A helical protein surface that mixes nonpolar side chains with charged ones poses a double problem: a binder must shield the first kind from water without stranding the second. The site considered here, on ATP synthase subunit delta from Faecalibaculum, is such a surface.

Target sequence: MADSLMPYVQALYESAAEAGSTEAVEKDLEQLDAVLKQNQDYTAMLGHPGVTREQKAAWLTELTAGAEPLLTTFLTILAHHGLAGLISGLYAAWKDCVRQANEIETVLVETPAPLSAKDEAALTAMLESRLKRKIELTVRVEPDLIAGLRVRARDLVLDNTVRSRLNTMREQLVESR

Starting minibinder, 65 residues: GMTPEQRRLFAELEEKHLREYREAVARIKANFDGEEREELLRAAEHKYRTLMRLLERLKRVAEAA

Folding the sequences together gives this model.
Amino acid sequence: MADSLMPYVQALYESAAEAGSTEAVEKDLEQLDAVLKQNQDYTAMLGHPGVTREQKAAWLTELTAGAEPLLTTFLTILAHHGLAGLISGLYAAWKDCVRQANEIETVLVETPAPLSAKDEAALTAMLESRLKRKIELTVRVEPDLIAGLRVRARDLVLDNTVRSRLNTMREQLVESR
Amino acid sequence: GMTPEQRRLFAELEEKHLREYREAVARIKANFDGEEREELLRAAEHKYRTLMRLLERLKRVAEAA
């Protein structure tokens, strides 16, 4: 449930961050969360299959009339996509996005041989660019590795672009030995 | 992916935000002048562009779902 909400919340966070309105959106989300906590019948209605998606969207628009338009537009999309029942978890998911954006990540890199300072700097810059956060790189020489790099991070999600660039660096390290 | 109904929703919201933006511009031009008018026009445009960027991002999320 929370996992299906997270890509939507990330989009909201990125839009708010670009606009410089993360604090305003956060205040609006905190207020919405407080209202839902104090009125559990409202939370039940948002999840009720007998209430149409249009009715949920109209109610959320009224409830957030004084809020950032970014938030009201976002809630309309959630309601029409059948996700209104997840709105009670929205503030918590938002805070996770903020925390991840501000976290310095420790990344462990295991190599068959020590990295040069130049290679460490290049790897750090590439990882910071792809993960969009500051990192601290820790290099561990692992003699049992025959070739390549092994990257371990607490929150690292490797996509094909990151894996391709790591493979390229692995080939360069083997050649430069 | 998105259903045809979900695609229509995005189009409706885009049209709504454009209409609201045009109405705001008309009100600002009718009631303000000088530097204050220019500042209000910039704010209205910023709000409109921000909403359109959110819709663009949400469309990508919905297509991937």

The binder presents two helices. The first lies along the target's T73, I77, H80 and H81, while the second runs from A19 and P69 across to P7 and Y8. Each round alters the working design, the best so far, and is judged against it. All structures and effects described are model predictions, and none has been tested by experiment.

Round 1 changes L to G at position 58, in the second helix, and predicted affinity falls sharply. L58 rests against the target's Y8, F74 and I77, whereas the glycine variant cannot be placed reliably. Glycine probably leaves this nonpolar patch unfilled and may also loosen the helix.

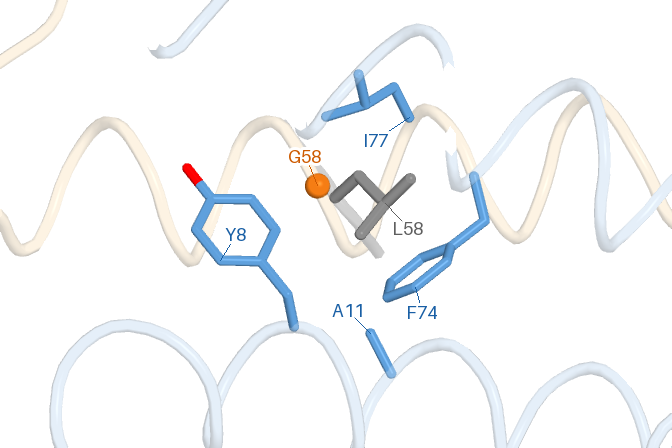
L to G at position 58 near target Y8, A11, F74 and I77, with the old side chain gray, the new residue orange and the target blue. Dashes in these pictures mark polar contacts in a single prediction; the discussion ignores those that don't recur across predictions.

In round 2, the predicted effect of A to R at position 43 is positive, and the change is kept. Neither residue at this second-helix position holds a steady contact with the target. Elsewhere, binder F10 gains the target's H81 and binder L55 loses T73, shifts that do not clearly explain the gain.

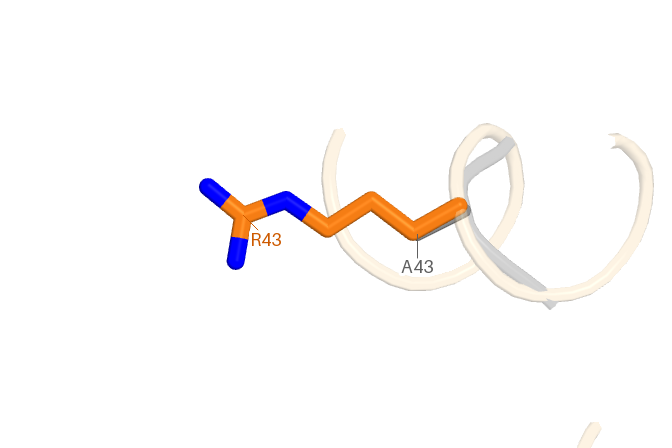
A to R at position 43, with no target residue near enough to draw.

Round 3 combines L to E at position 54 with V to I at position 61, and the modelled outcome is a large loss. On the second helix, L54 sits among the target's L12, S15, L70, T73 and F74, and V61 meets P7 and Y8. The variant has no dependable binding geometry. Burying a carboxylate in a largely nonpolar pocket is the likelier cause, although the two changes are not separated.

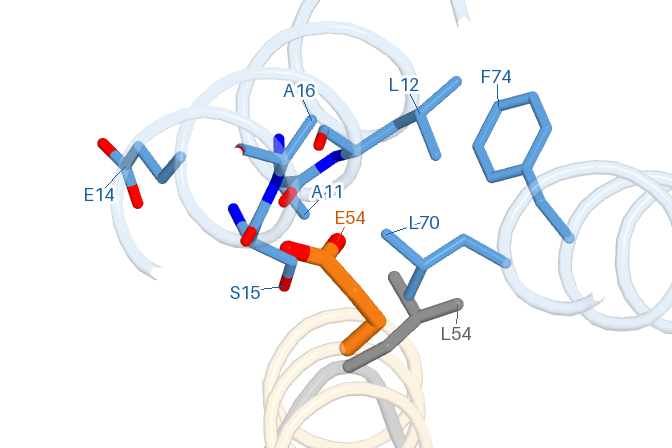
L to E at position 54, laid onto the earlier design's pose, with target residues including L12, S15, L70 and F74.

Round 4 makes T to R at position 50, for which weaker binding is computed. The threonine, in the second helix, touches the target's A19 and L70. Arginine retains A19 and forms a salt bridge with E18, but gives up L70. Binder R53 and R57 already pair with E18, so further positive charge may add little to offset the bulk.

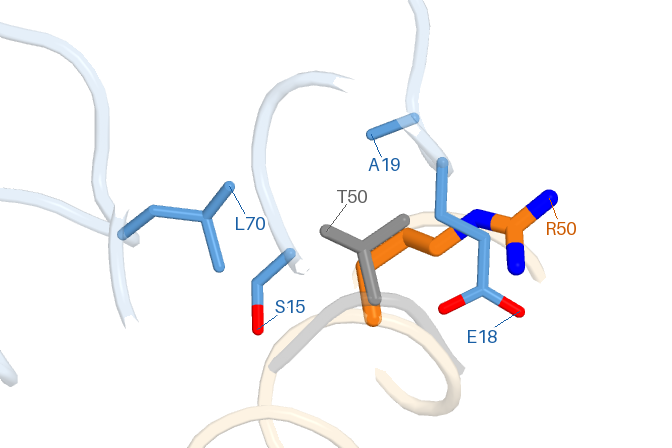
T to R at position 50, beside target S15, E18, A19 and L70.

As a result of T to S at position 50 in round 5, predicted affinity increases. Serine keeps the hydroxyl, lacks the methyl group and only grazes the target's A19 and L70. Together with the arginine result, this suggests a tight spot where a smaller residue lets the helix settle. S50 is carried forward.

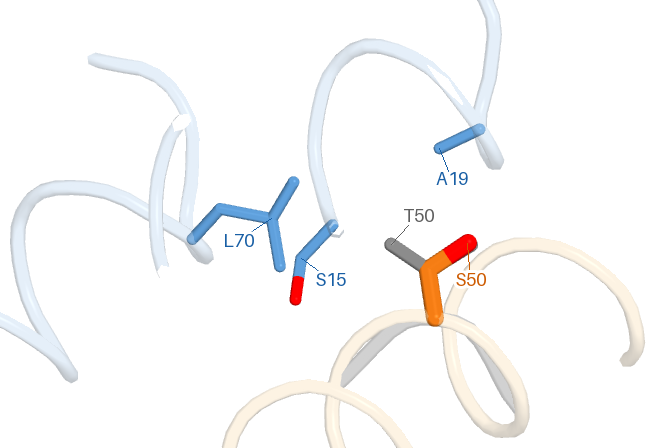
T to S at position 50, beside target S15, A19 and L70.

Round 6 pairs L to A at position 55 with V to A at position 61, and the predicted effect on binding is strongly negative. L55, also in the second helix, only brushes the target's T73 and I77 by this stage, while V61 covers P7 and Y8. With both shortened, the model finds no reliable placement. Lost nonpolar surface is a plausible reason, but neither change can be blamed alone.

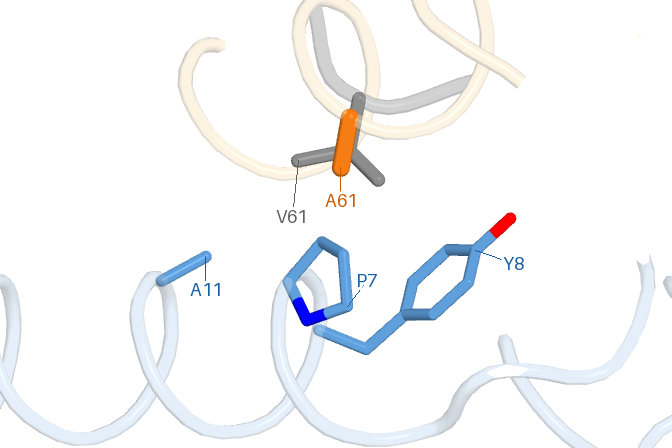
V to A at position 61, facing target P7, Y8 and A11.

Round 7 introduces H to F at position 17 and R to E at position 27, both in the first helix, and modelled engagement improves. The histidine's hydrogen bond to the target's T73 gives way to nonpolar contact from the phenyl ring, which may suit the threonine's methyl group. Position 27 has no steady target contact with either residue. Both changes are kept, and the credit belongs to the pair.

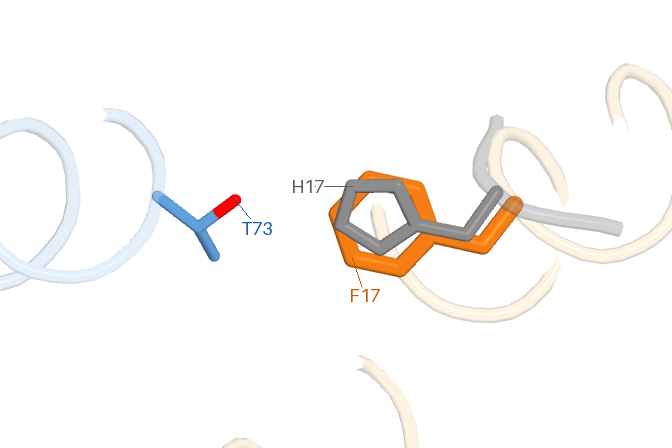
H to F at position 17, next to target T73.

For K to Y at position 47 with L to F at position 51, in round 8, much weaker binding is computed. In the second helix, Y47 scarcely reaches the target's P69, which lysine lay against, while F51 retains P69 and L70. Binder H46 loses its hydrogen bond to the backbone of target A19. Binder L54 gains a backbone hydrogen bond to S15 but loses L12 and T73. The rings appear to displace the helix.

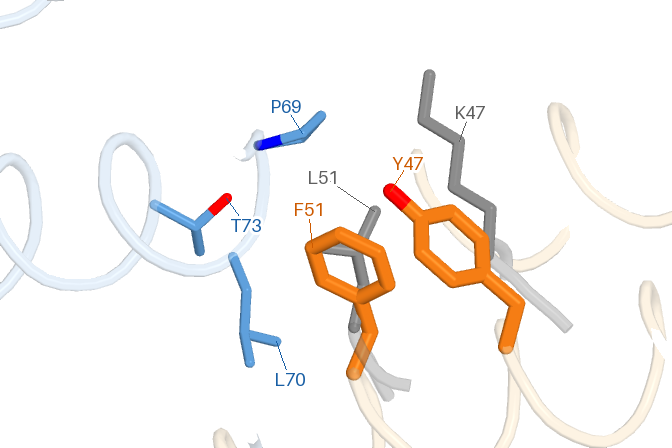
L to F at position 51 and K to Y at position 47, near target P69, L70 and T73.

Round 9 changes V to F at position 61, and predicted affinity drops steeply. The ring still meets the target's P7 and Y8, but binder L54 parts from L12 and binder L58 from F74. Extra bulk at this end probably props the helix away from its deeper contacts.

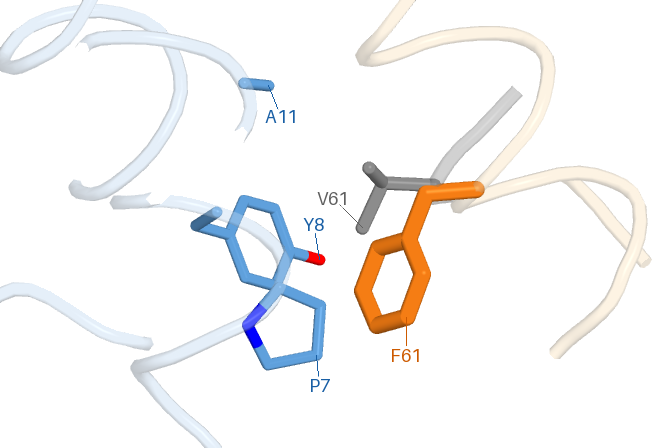
V to F at position 61, facing target P7, Y8 and A11.

In round 10, the predicted effect of L to A at position 13 with K to L at position 47 is negative. Alanine, in the first helix, no longer reaches the target's I77, whereas L47 preserves the contact with P69. Binder L9 also loses I77, and binder L54 loses L12. Uncovering I77 may account for the decline, although the pairing leaves this uncertain.

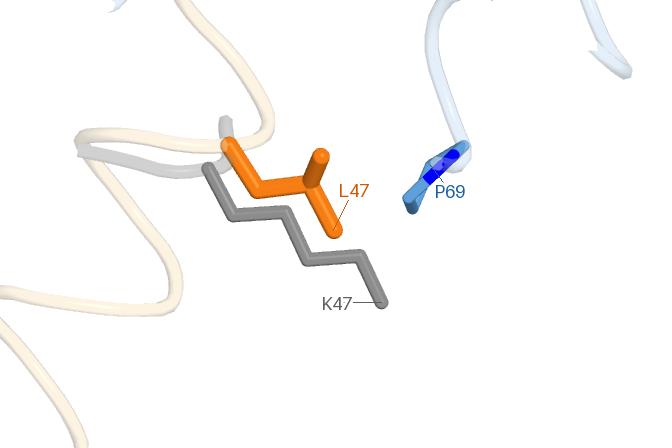
K to L at position 47, next to target P69.

The modelled outcome of L to W at position 54, in round 11, is a large loss. Leucine fits the target pocket around L12, L70 and F74, but the tryptophan variant yields no trustworthy complex. As glutamate also fared poorly, albeit alongside another change, the pocket seems to select for both size and nonpolar character.

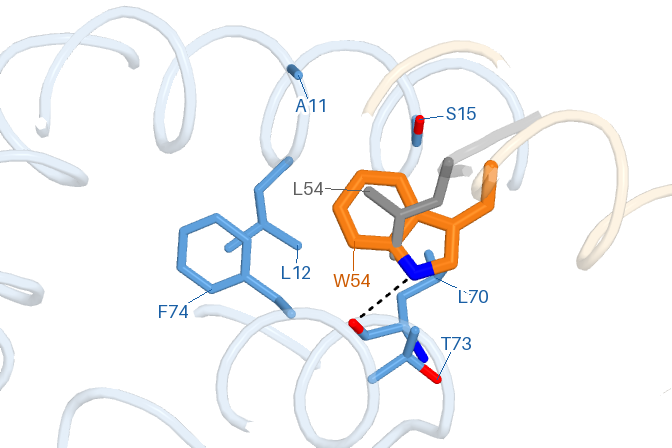
L to W at position 54, among target A11, L12, S15, L70, T73 and F74.

Round 12 makes V to Y at position 61, and the computation gives far weaker binding. Like phenylalanine, tyrosine keeps the target's P7 and Y8 while binder L54 loses L12. The repetition suggests that an aromatic ring is too large here, with or without a hydroxyl.

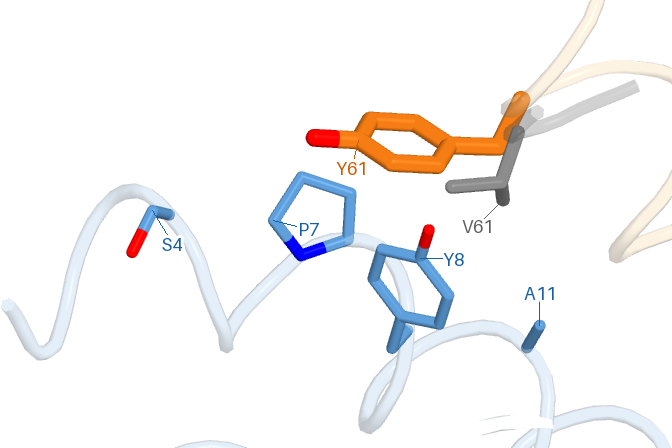
V to Y at position 61, near target S4, P7, Y8 and A11.

After R to A at position 43 in round 13, predicted affinity roughly holds. Again neither residue engages the target steadily. R43 stays in the working design, but this reversal casts doubt on how much the arginine itself contributed earlier.

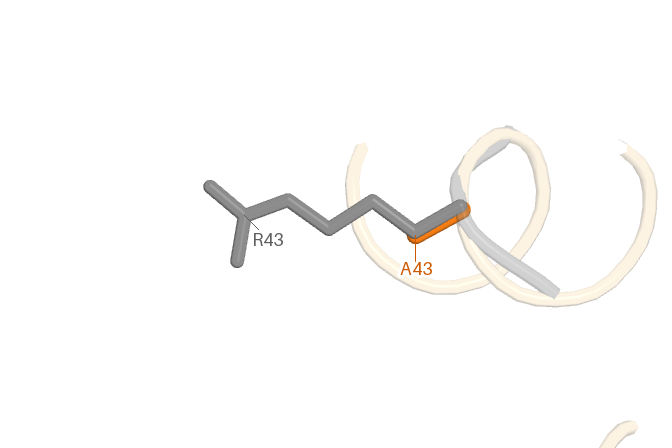
R to A at position 43, with no target residue near enough to draw.

Round 14 couples L to H at position 13 with R to Y at position 53, and the predicted effect is strongly negative. Histidine trades leucine's hold on the target's I77 for glancing contacts with T73, T76, I77 and H80. Tyrosine, in the second helix, still touches E18 but cannot form the salt bridge. Binder L9 loses I77, and new contacts from binder Q6 to H81 and binder R57 to S15 evidently do not compensate. Either change could be responsible.

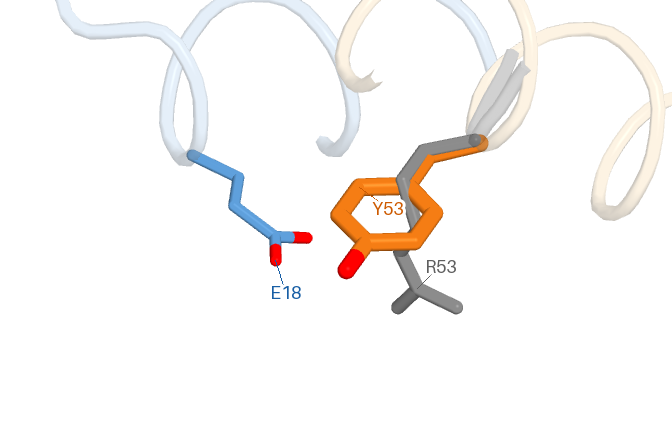
R to Y at position 53, beside target E18.

For L to P at position 51, in round 15, the modelled outcome is a heavy loss of engagement. Leucine covers the target's P69 and L70, while proline makes only faint contact with L70. Binder H46 loses its hydrogen bond to A19, and binder K47 and L54 lose P69 and L12, respectively. Proline lacks the amide hydrogen a helix needs, so distortion probably spreads the damage.

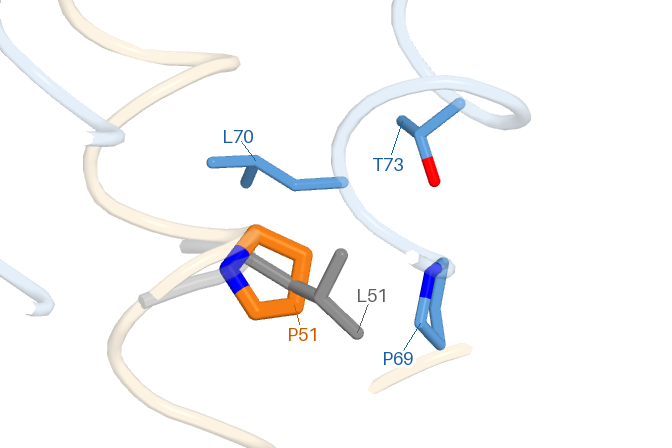
L to P at position 51, near target P69, L70 and T73.

Round 16 changes E to A at position 5 and F to H at position 17, for which much weaker binding is computed. Position 5, in the first helix, has no steady target contact either way. H17 recovers its hydrogen bond to the target's T73, but binder F10 loses H81. This agrees with round 7 in favoring phenylalanine, though neither round isolates it.

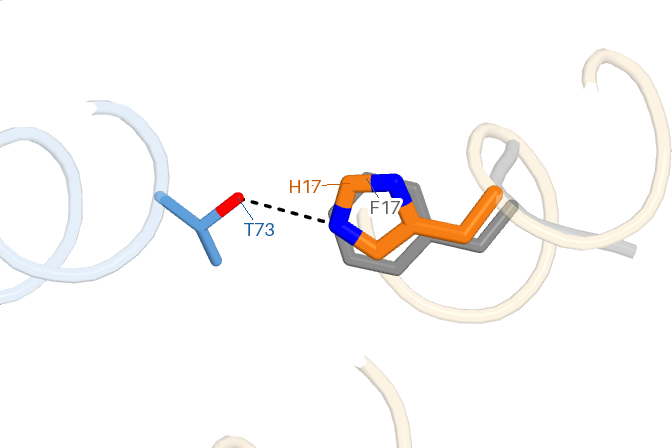
F to H at position 17, next to target T73.

The best design overall is therefore that of round 7, carrying F17, E27, R43 and S50. It is predicted to bind far better than the start, through a confidently modelled interface.

Final sequence: GMTPEQRRLFAELEEKFLREYREAVAEIKANFDGEEREELLRRAEHKYRSLMRLLERLKRVAEAA

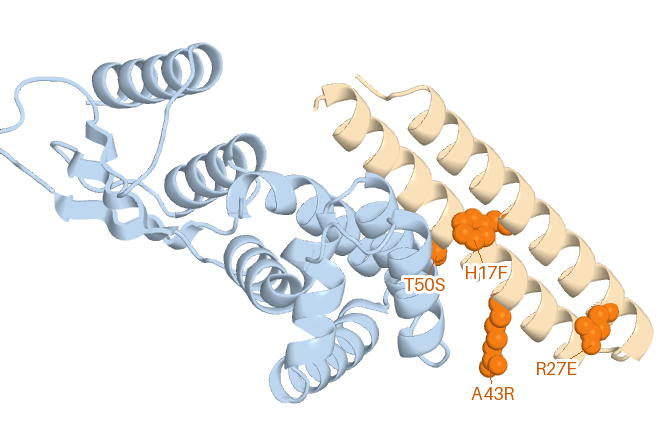
The final complex, with the target pale blue, the binder pale orange and the side chains that differ from the start as orange spheres.

Against this target, the predictions favor a closely fitted aliphatic ridge on the binder's second helix: L51 over the target's P69 and L70, L54 in the pocket around L12 and F74, L58 against Y8, F74 and I77, and a compact V61 at P7 and Y8. Position 50 does best with a small residue. Alongside, binder R53 and R57 supply positive charge for the target's E18 and E14, although R57 was never varied. On the first helix, the favored design has nonpolar L9, F10 and L13 around the target's I77 and, more tentatively, F17 against T73. The models disfavor aromatic bulk at positions 54 and 61, arginine at 50, proline at 51 and glycine at 58. Paired changes also caution against charge at 54, rings at 47 and 51, and a small or polar residue at 13.